The site on this PadR family transcriptional regulator from Eubacteriales poses a problem of mixed chemistry. Its helices present tyrosine rings beside glycine and proline, while the adjoining strands and loops interleave hydrophobic side chains with lysine and arginine. A binder has to cover the greasy surfaces without leaving buried polar groups unpaired.

Target sequence: MDNNKSNFRRGSVELMVLYLLSLRDYYGYELTQILKEQTNGVMDIPVGSLYPALYKLIDAGLISDYKMPAGKRLMRVYYHLEASGKKRLELLLKDYRETHEAINNILNYTGDEEIHE

The starting design is a helical minibinder of 77 residues: DVEELEEEFEELMREMEEYMEEYMEENGVLDEEERESLRNYFRHIFKAIYYNGKDEGFSEEEIKEYFIEIVEAYFNQ

The predicted pose of the binder on its target:
């Protein structure tokens, strides 16, 4: 596990995984590659961290998994977004957008405004 | 073939389950409901690591090492 350099990165994994699975079913390695490539390396999640996170989503009923043949003597474990996962994604997106705006409001505060009694 | 792969998975899964049971005993996991929950947790994780790892060309030894790291991390937190 990375040394937890940013709680923002850890807290974002559920949102990003649920979003990617809303586009189509992926298998675990695809998720790691998309996360790494599309975030320019910011979300470089080792498989030892990704699969536990995926299981938590399965246990919560938000996603499911299934096996598919990938060739001669090859199988892949794919993940599928469930209806409850779609609803969770909507809530997470709303929460992310609101939190992002709130944080930026504080980061843009200059201290010029008078504090009211 | 796929059937042969499944047999190899089941054999390695049994080996990893024995390893996992050792860690549960060492860490004082006595409640059977908790033990069963952990078995399901790690079984699902190992399944994903095994099949996707084989698809990506990882050796059986590399797959076992990844799983052991996860088990150890869980109990050493």
């Amino acid at each position: 596990m990375d040394n937890n350099k940013s709680n923002f990165r850890r807290g974002s994994v559920e949102l990003m995984v649920l979003y990617l699975l809303s586009l189509r079913d992926y298998y675990g390695y695809e998720l790691t590659q998309i996360l790494k490539e599309q975030t320019n390396g910011v979300m470089d999640i080792p498989v030892g961290s990704l699969y536990p996170a995926l299981y938590k989503l399965i246990d919560a009923g938000l996603i499911s998994d299934y096996k598919m043949p990938a060739g001669k003597r090859l199988m892949r474990v794919y993940y599928h977004l469930e209806a409850s996962g779609k609803k969770r994604l909507e809530l997470l997106l709303k929460d992310y957008r609101e939190t992002h705006e709130a944080i930026n409001n504080i980061l843009n505060y200059t201290g010029d405004e008078e504090i009211h009694e | 073939d796929v059937e042969e792969l499944e047999e190899e998975f089941e054999e390695l899964m049994r080996e990893m389950e024995e390893y996992m049971e050792e860690y549960m005993e060492e860490n004082g996991v006595l409640d059977e409901e908790e033990r069963e929950s952990l078995r399901n947790y790690f079984r699902h994780i190992f399944k994903a690591i095994y099949y996707n790892g084989k698809d990506e060309g990882f050796s059986e030894e590399e797959i076992k090492e990844y799983f052991i790291e996860i088990v150890e991390a869980y109990f050493n937190q």

Every structure and every change in binding described here is a computed prediction rather than a measurement. Each mutant is built on the running best and compared with it.

E8G+Y51F+N52I+D55T is expected to reduce affinity. The mutant cannot be placed reliably, so only the old contacts guide us. Binder Glu8 and Asp55 form salt bridges with target Arg73 and Arg76, and binder Asn52 hydrogen-bonds to target Tyr51 and the Val77 backbone. Removing these polar groups together is the likely cost.

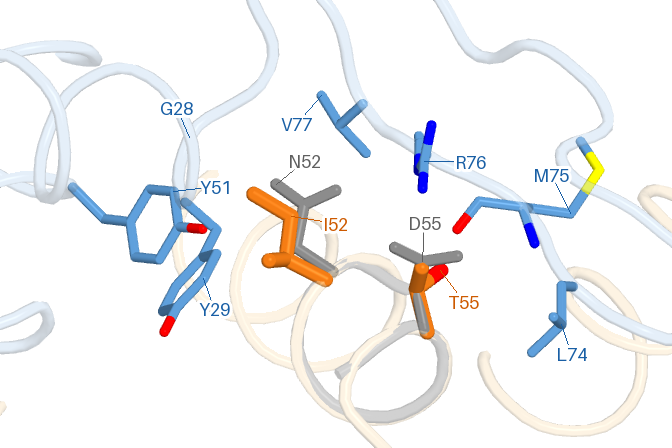
N52I and D55T are overlaid on the earlier pose near target Tyr51, Arg76 and Val77, with old side chains gray, new ones orange and target residues blue. In every panel, a dashed line is a polar contact in that particular model; a bond that most other predictions lack is treated as absent in the text.

D1Q+L5I+I45L+Y51W is predicted to be neutral and is not kept. Binder Leu45 still covers target Tyr51 and Pro52, and binder Trp51 inherits the tyrosine's contacts with target Lys67, Met75 and Val77. Similar side chains seem tolerated, although the first helix's contacts shift and binder Asn52 loses its bond to the target backbone.

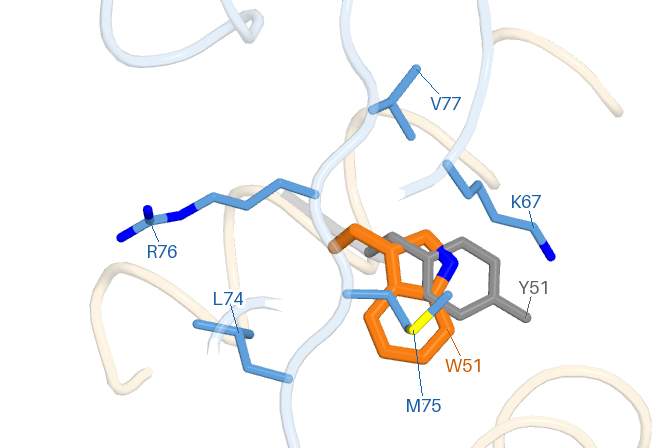
Y51W is shown with target Lys67, Met75 and Val77.

N40F leaves predicted affinity essentially unchanged. Binder Asn40 only grazes target Tyr55, whereas phenylalanine rests against it. The added contact brings no evident benefit, perhaps because it is peripheral, and asparagine stays.

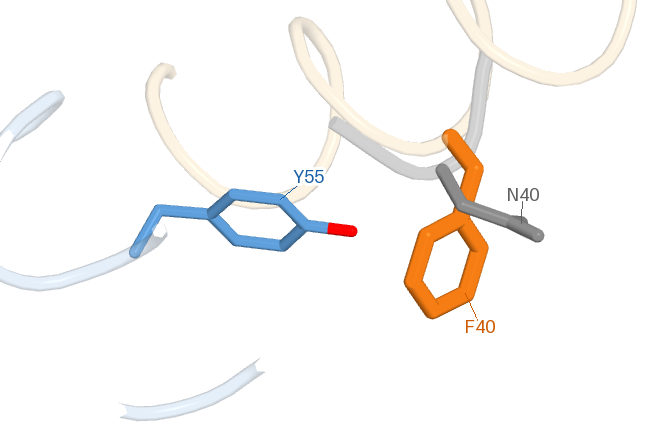
N40F is shown beside target Tyr55.

Y41F is predicted to be neutral. The ring still lies against target Pro52 and Tyr55, suggesting that its hydroxyl is dispensable. Elsewhere, binder Ala48 reaches target Val77, while the losses include the hydrogen bond from binder Asn52 to target Tyr51. The starting design remains the running best.

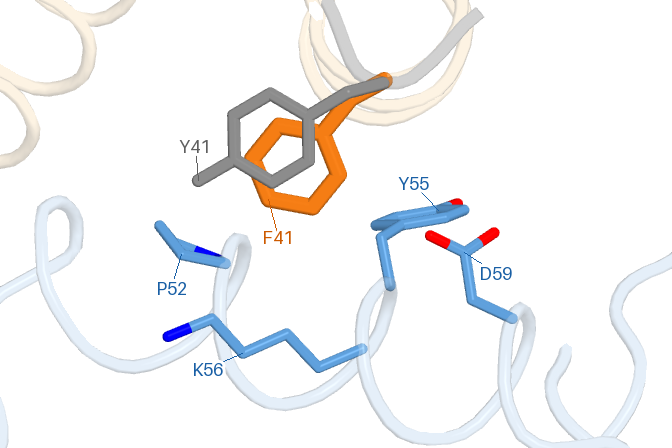
Y41F is shown near target Pro52 and Tyr55.

L5V+A48K+I49M+Y66F gives a predicted loss, with no dependable model of the complex. Binder Ala48 and Ile49 both contact target Tyr51 beforehand, and a long, charged lysine may fit poorly in alanine's place. Its effect cannot be separated from the other substitutions.

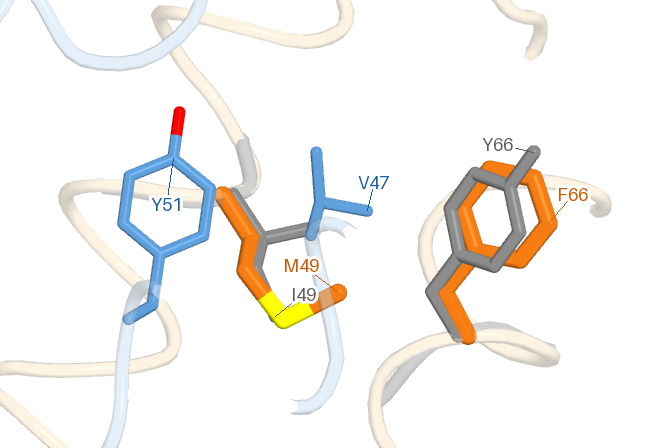
Y66F and I49M are overlaid on the earlier pose near target Val47 and Tyr51.

L5I+H44Y+I49V is predicted to be deleterious. Valine shortens a side chain that touches target Tyr51, and tyrosine enlarges one against target Tyr55. Either could spoil the fit, but the mutant's placement is too uncertain to tell.

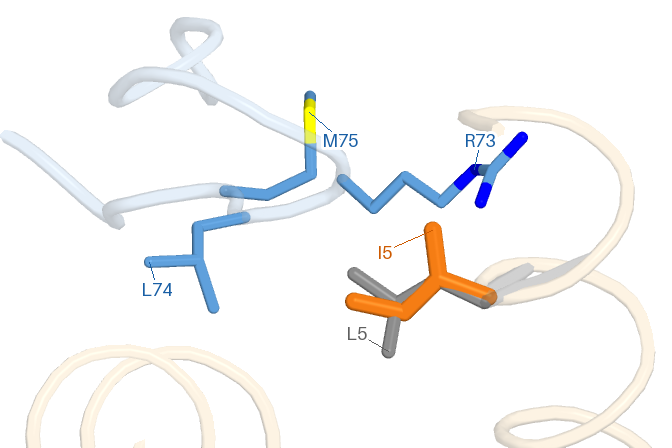
L5I is shown with target Arg73, Leu74 and Met75.

With N40I, no appreciable change in affinity is expected. Isoleucine, like asparagine, only brushes target Tyr55. Taken with the phenylalanine result, this suggests that binder position 40 contributes little, and the starting design stands.

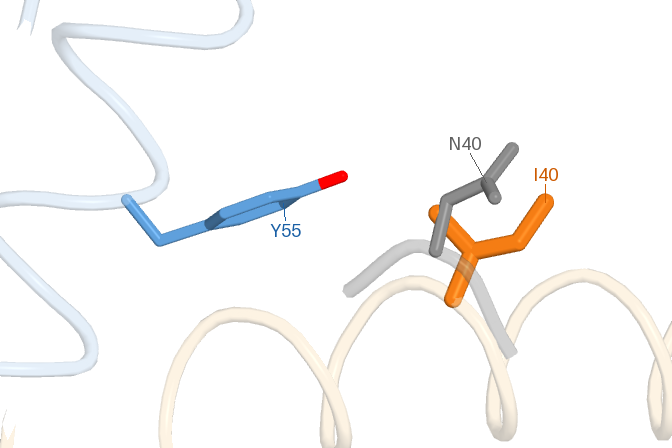
N40I is shown beside target Tyr55.

N52D is expected to enhance affinity and becomes the running best. Binder Asp52 keeps the hydrogen bond to target Tyr51 and trades its contacts with target Val77 for a bond to the Tyr29 backbone. A carboxylate is a stronger acceptor than the similarly sized amide, which plausibly suits a hydroxyl and a backbone NH on this rather basic surface.

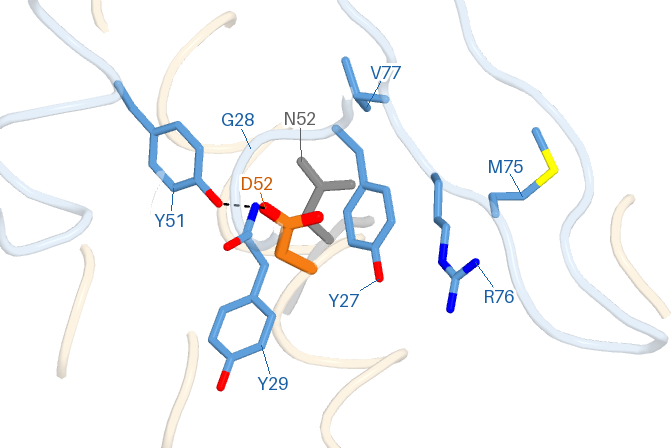
N52D is shown among target Tyr29, Tyr51 and Val77.

For Y41I+K47Y+A48Y+I70Y, the predicted loss is large. No reliable complex emerges, but crowding is a reasonable guess: tyrosines replace binder Ala48, against target Tyr51, and binder Ile70, against target Gly48. The substitutions also remove the charge that pairs binder Lys47 with target Asp65.

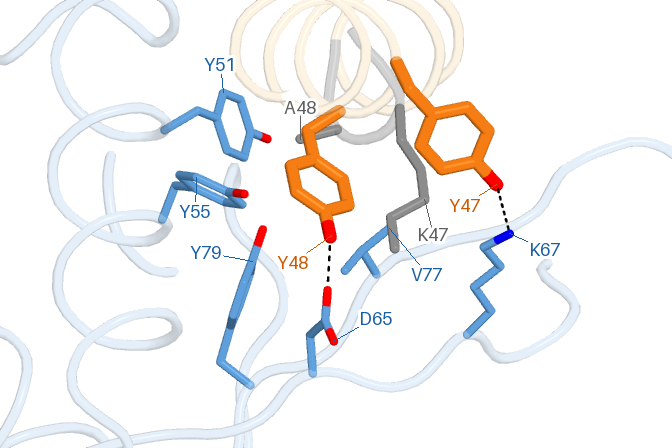
A48Y and K47Y are shown near target Tyr51, Asp65 and Val77.

L5I+E6F+D52E+I70G is expected to reduce affinity sharply, and its binding geometry is unresolved. Glutamate may be too long for the hydrogen bonds of binder Asp52. Equally, binder Glu6 can no longer pair with target Lys67, and glycine removes the side chain covering target Gly48 while probably weakening the third helix.

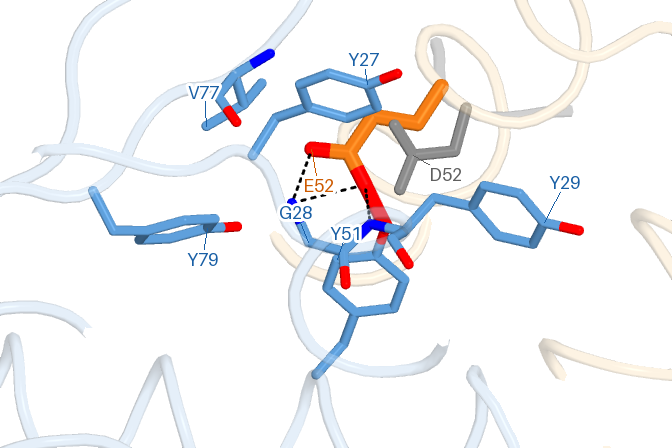
D52E is shown among target Gly28, Tyr29 and Tyr51.

I49M on its own is predicted to be beneficial and is carried forward. Both residues contact target Tyr51, so a change of partner does not explain the gain. Flexible, unbranched methionine may simply fit the ring better. The earlier loss with I49M probably reflects its companion substitutions or the different background.

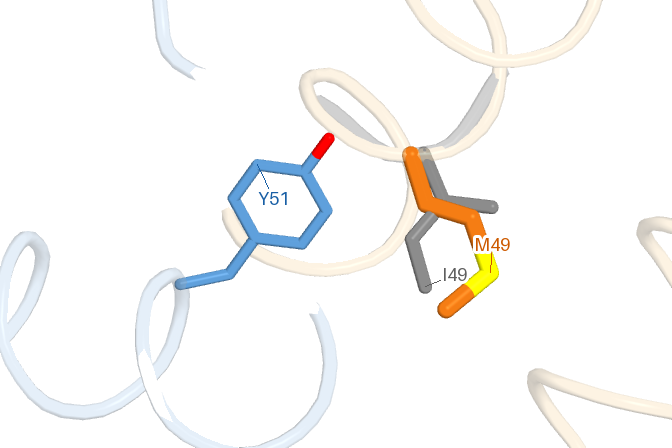
I49M is shown beside target Tyr51.

A predicted loss follows from D1Q+L5Y+E8D+Y41L. Binder Asp8, shorter than glutamate, drops the salt bridge to target Arg73, and binder position 5 moves from target Leu74 to Met75. Binder Leu41 retains target Pro52 and Tyr55, which points tentatively to the first helix as the source of trouble.

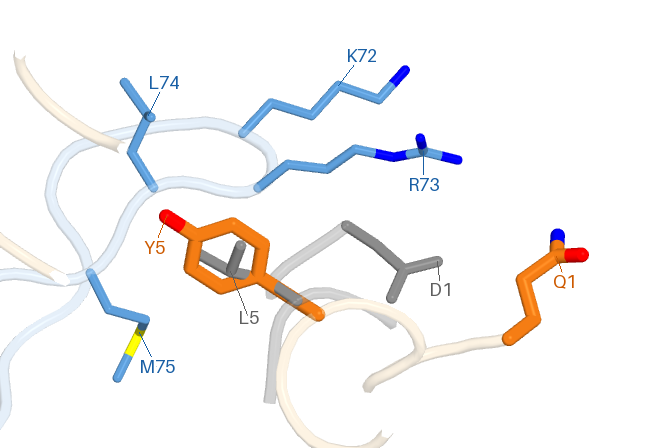
L5Y and D1Q are shown with target Lys72, Arg73, Leu74 and Met75.

Y41L+Y51Q+D55F is predicted to be strongly deleterious. It removes the binder ring that spans target Lys67, Met75 and Val77, along with the carboxylate paired with target Arg76. Either loss could matter, though there is no trustworthy structure to inspect.

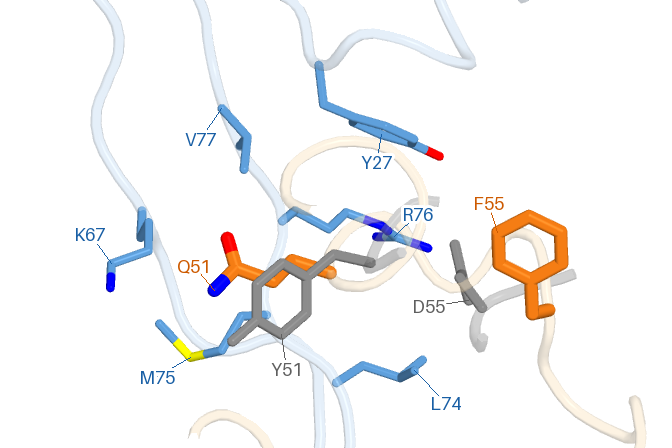
Y51Q and D55F are shown near target Lys67, Met75, Arg76 and Val77.

V2Y+H44M+A48P+D55S brings a predicted gain, and all four substitutions join the running best. Binder Tyr2 lies against target Arg73 and Met75, giving up valine's backbone bond to target Lys72. Binder Met44 keeps target Tyr55 but loses Tyr79, and binder Ser55 replaces the salt bridge to target Arg76 with a hydrogen bond. Binder Pro48 touches target Val77 as well as Tyr51; proline usually strains a helix, but its compact ring may suit this space. Better nonpolar packing could outweigh the lost polar contacts, though no substitution can be credited individually.

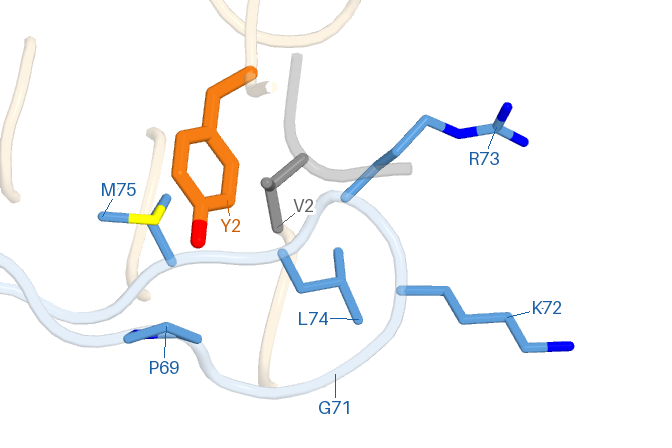
V2Y is shown with target Lys72, Arg73 and Met75.

Y2F+I45V+M49R+E56G is expected to reduce affinity greatly, and yields no convincing bound arrangement. Arginine brings charge to where binder Met49 meets target Tyr51, and valine trims the neighboring hydrophobic contact. Glycine removes the links from binder Glu56 to target Tyr27, Tyr29 and Arg76, and may loosen the helix.

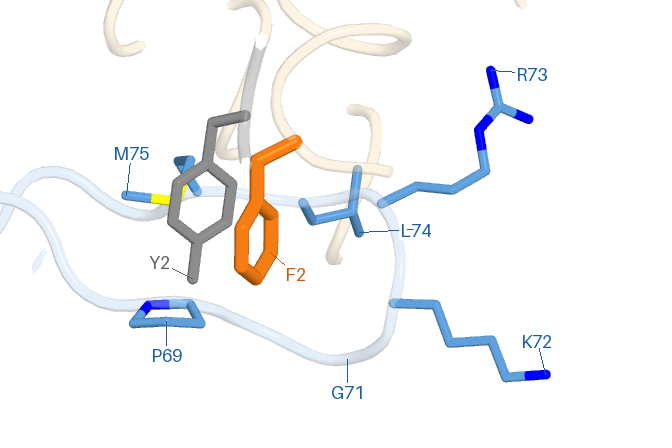
Y2F is shown near target Pro69, Arg73 and Met75.

Y41M+E56I+Y66L is expected to enhance affinity and is adopted. Binder Met41 stays on target Tyr55, while binder Leu66 hardly reaches target Val47. Binder Ile56 keeps the contact with target Tyr29 but gives up glutamate's bonds to target Tyr27 and Arg76. These mostly diminished contacts do not explain the gain, although a hydrophobic side chain may be cheaper to bury against a ring than a carboxylate.

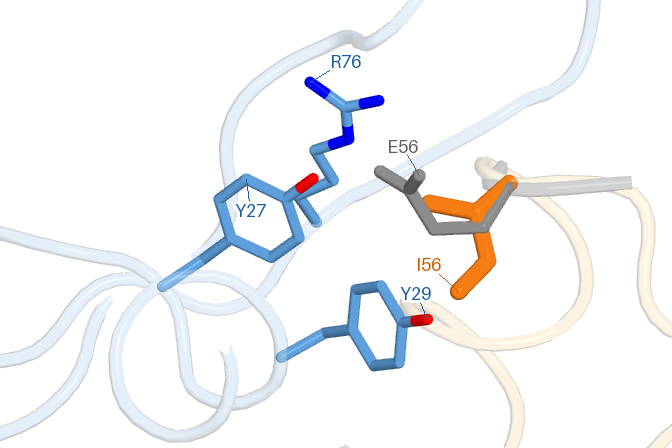
E56I is shown with target Tyr27, Tyr29 and Arg76.

Y2L+M41W+M49Y produces a large predicted loss. Binder Trp41 adds a contact with target Lys56 and binder Tyr49 one with target Val47, but binder Leu2 lacks tyrosine's contact with target Pro69. Binder Asp52 and Ile70 also lose their packing against target Tyr51 and Pro52, respectively. The larger rings may gain reach at the expense of the central fit.

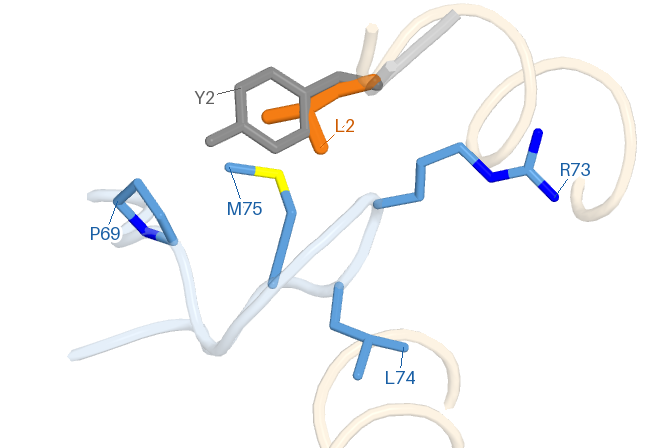
Y2L is shown near target Pro69, Arg73 and Met75.

The best design overall carries V2Y+Y41M+H44M+A48P+I49M+N52D+D55S+E56I+Y66L. It is predicted to bind far better than the start, with a confidently modelled interface.

Final sequence: DYEELEEEFEELMREMEEYMEEYMEENGVLDEEERESLRNMFRMIFKPMYYDGKSIGFSEEEIKELFIEIVEAYFNQ

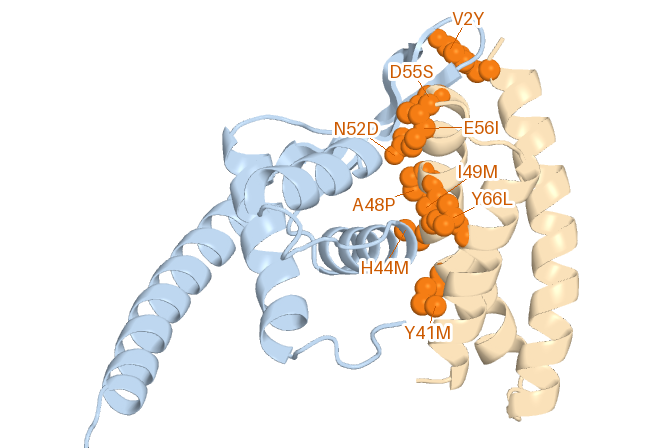
The whole final complex is shown with the target pale blue, the binder pale orange and the side chains that differ from the start as orange spheres.

The predictions favor a binder whose second helix lays compact or flexible nonpolar side chains over target Tyr51, Pro52 and Tyr55, here Met41, Met44, Ile45, Pro48 and Met49. Beside them they favor a short carboxylate, binder Asp52, bonded to target Tyr51 and nearby backbone. Asp52 and Met49 have the firmest support, since each gives a predicted gain alone.

Around this center, the favored design has aromatic residues at binder positions 2 and 51 against target Met75, a small polar residue at 55 for target Arg76, and isoleucines at 56 and 70 for target Tyr29 and Gly48. Binder position 40 appears to offer little. On the weaker evidence of combined substitutions, the predictions argue against bulky or charged residues at binder positions 48 and 49, a longer or nonpolar side chain at 52, loss of the ring at 51, and glycine at 56 or 70.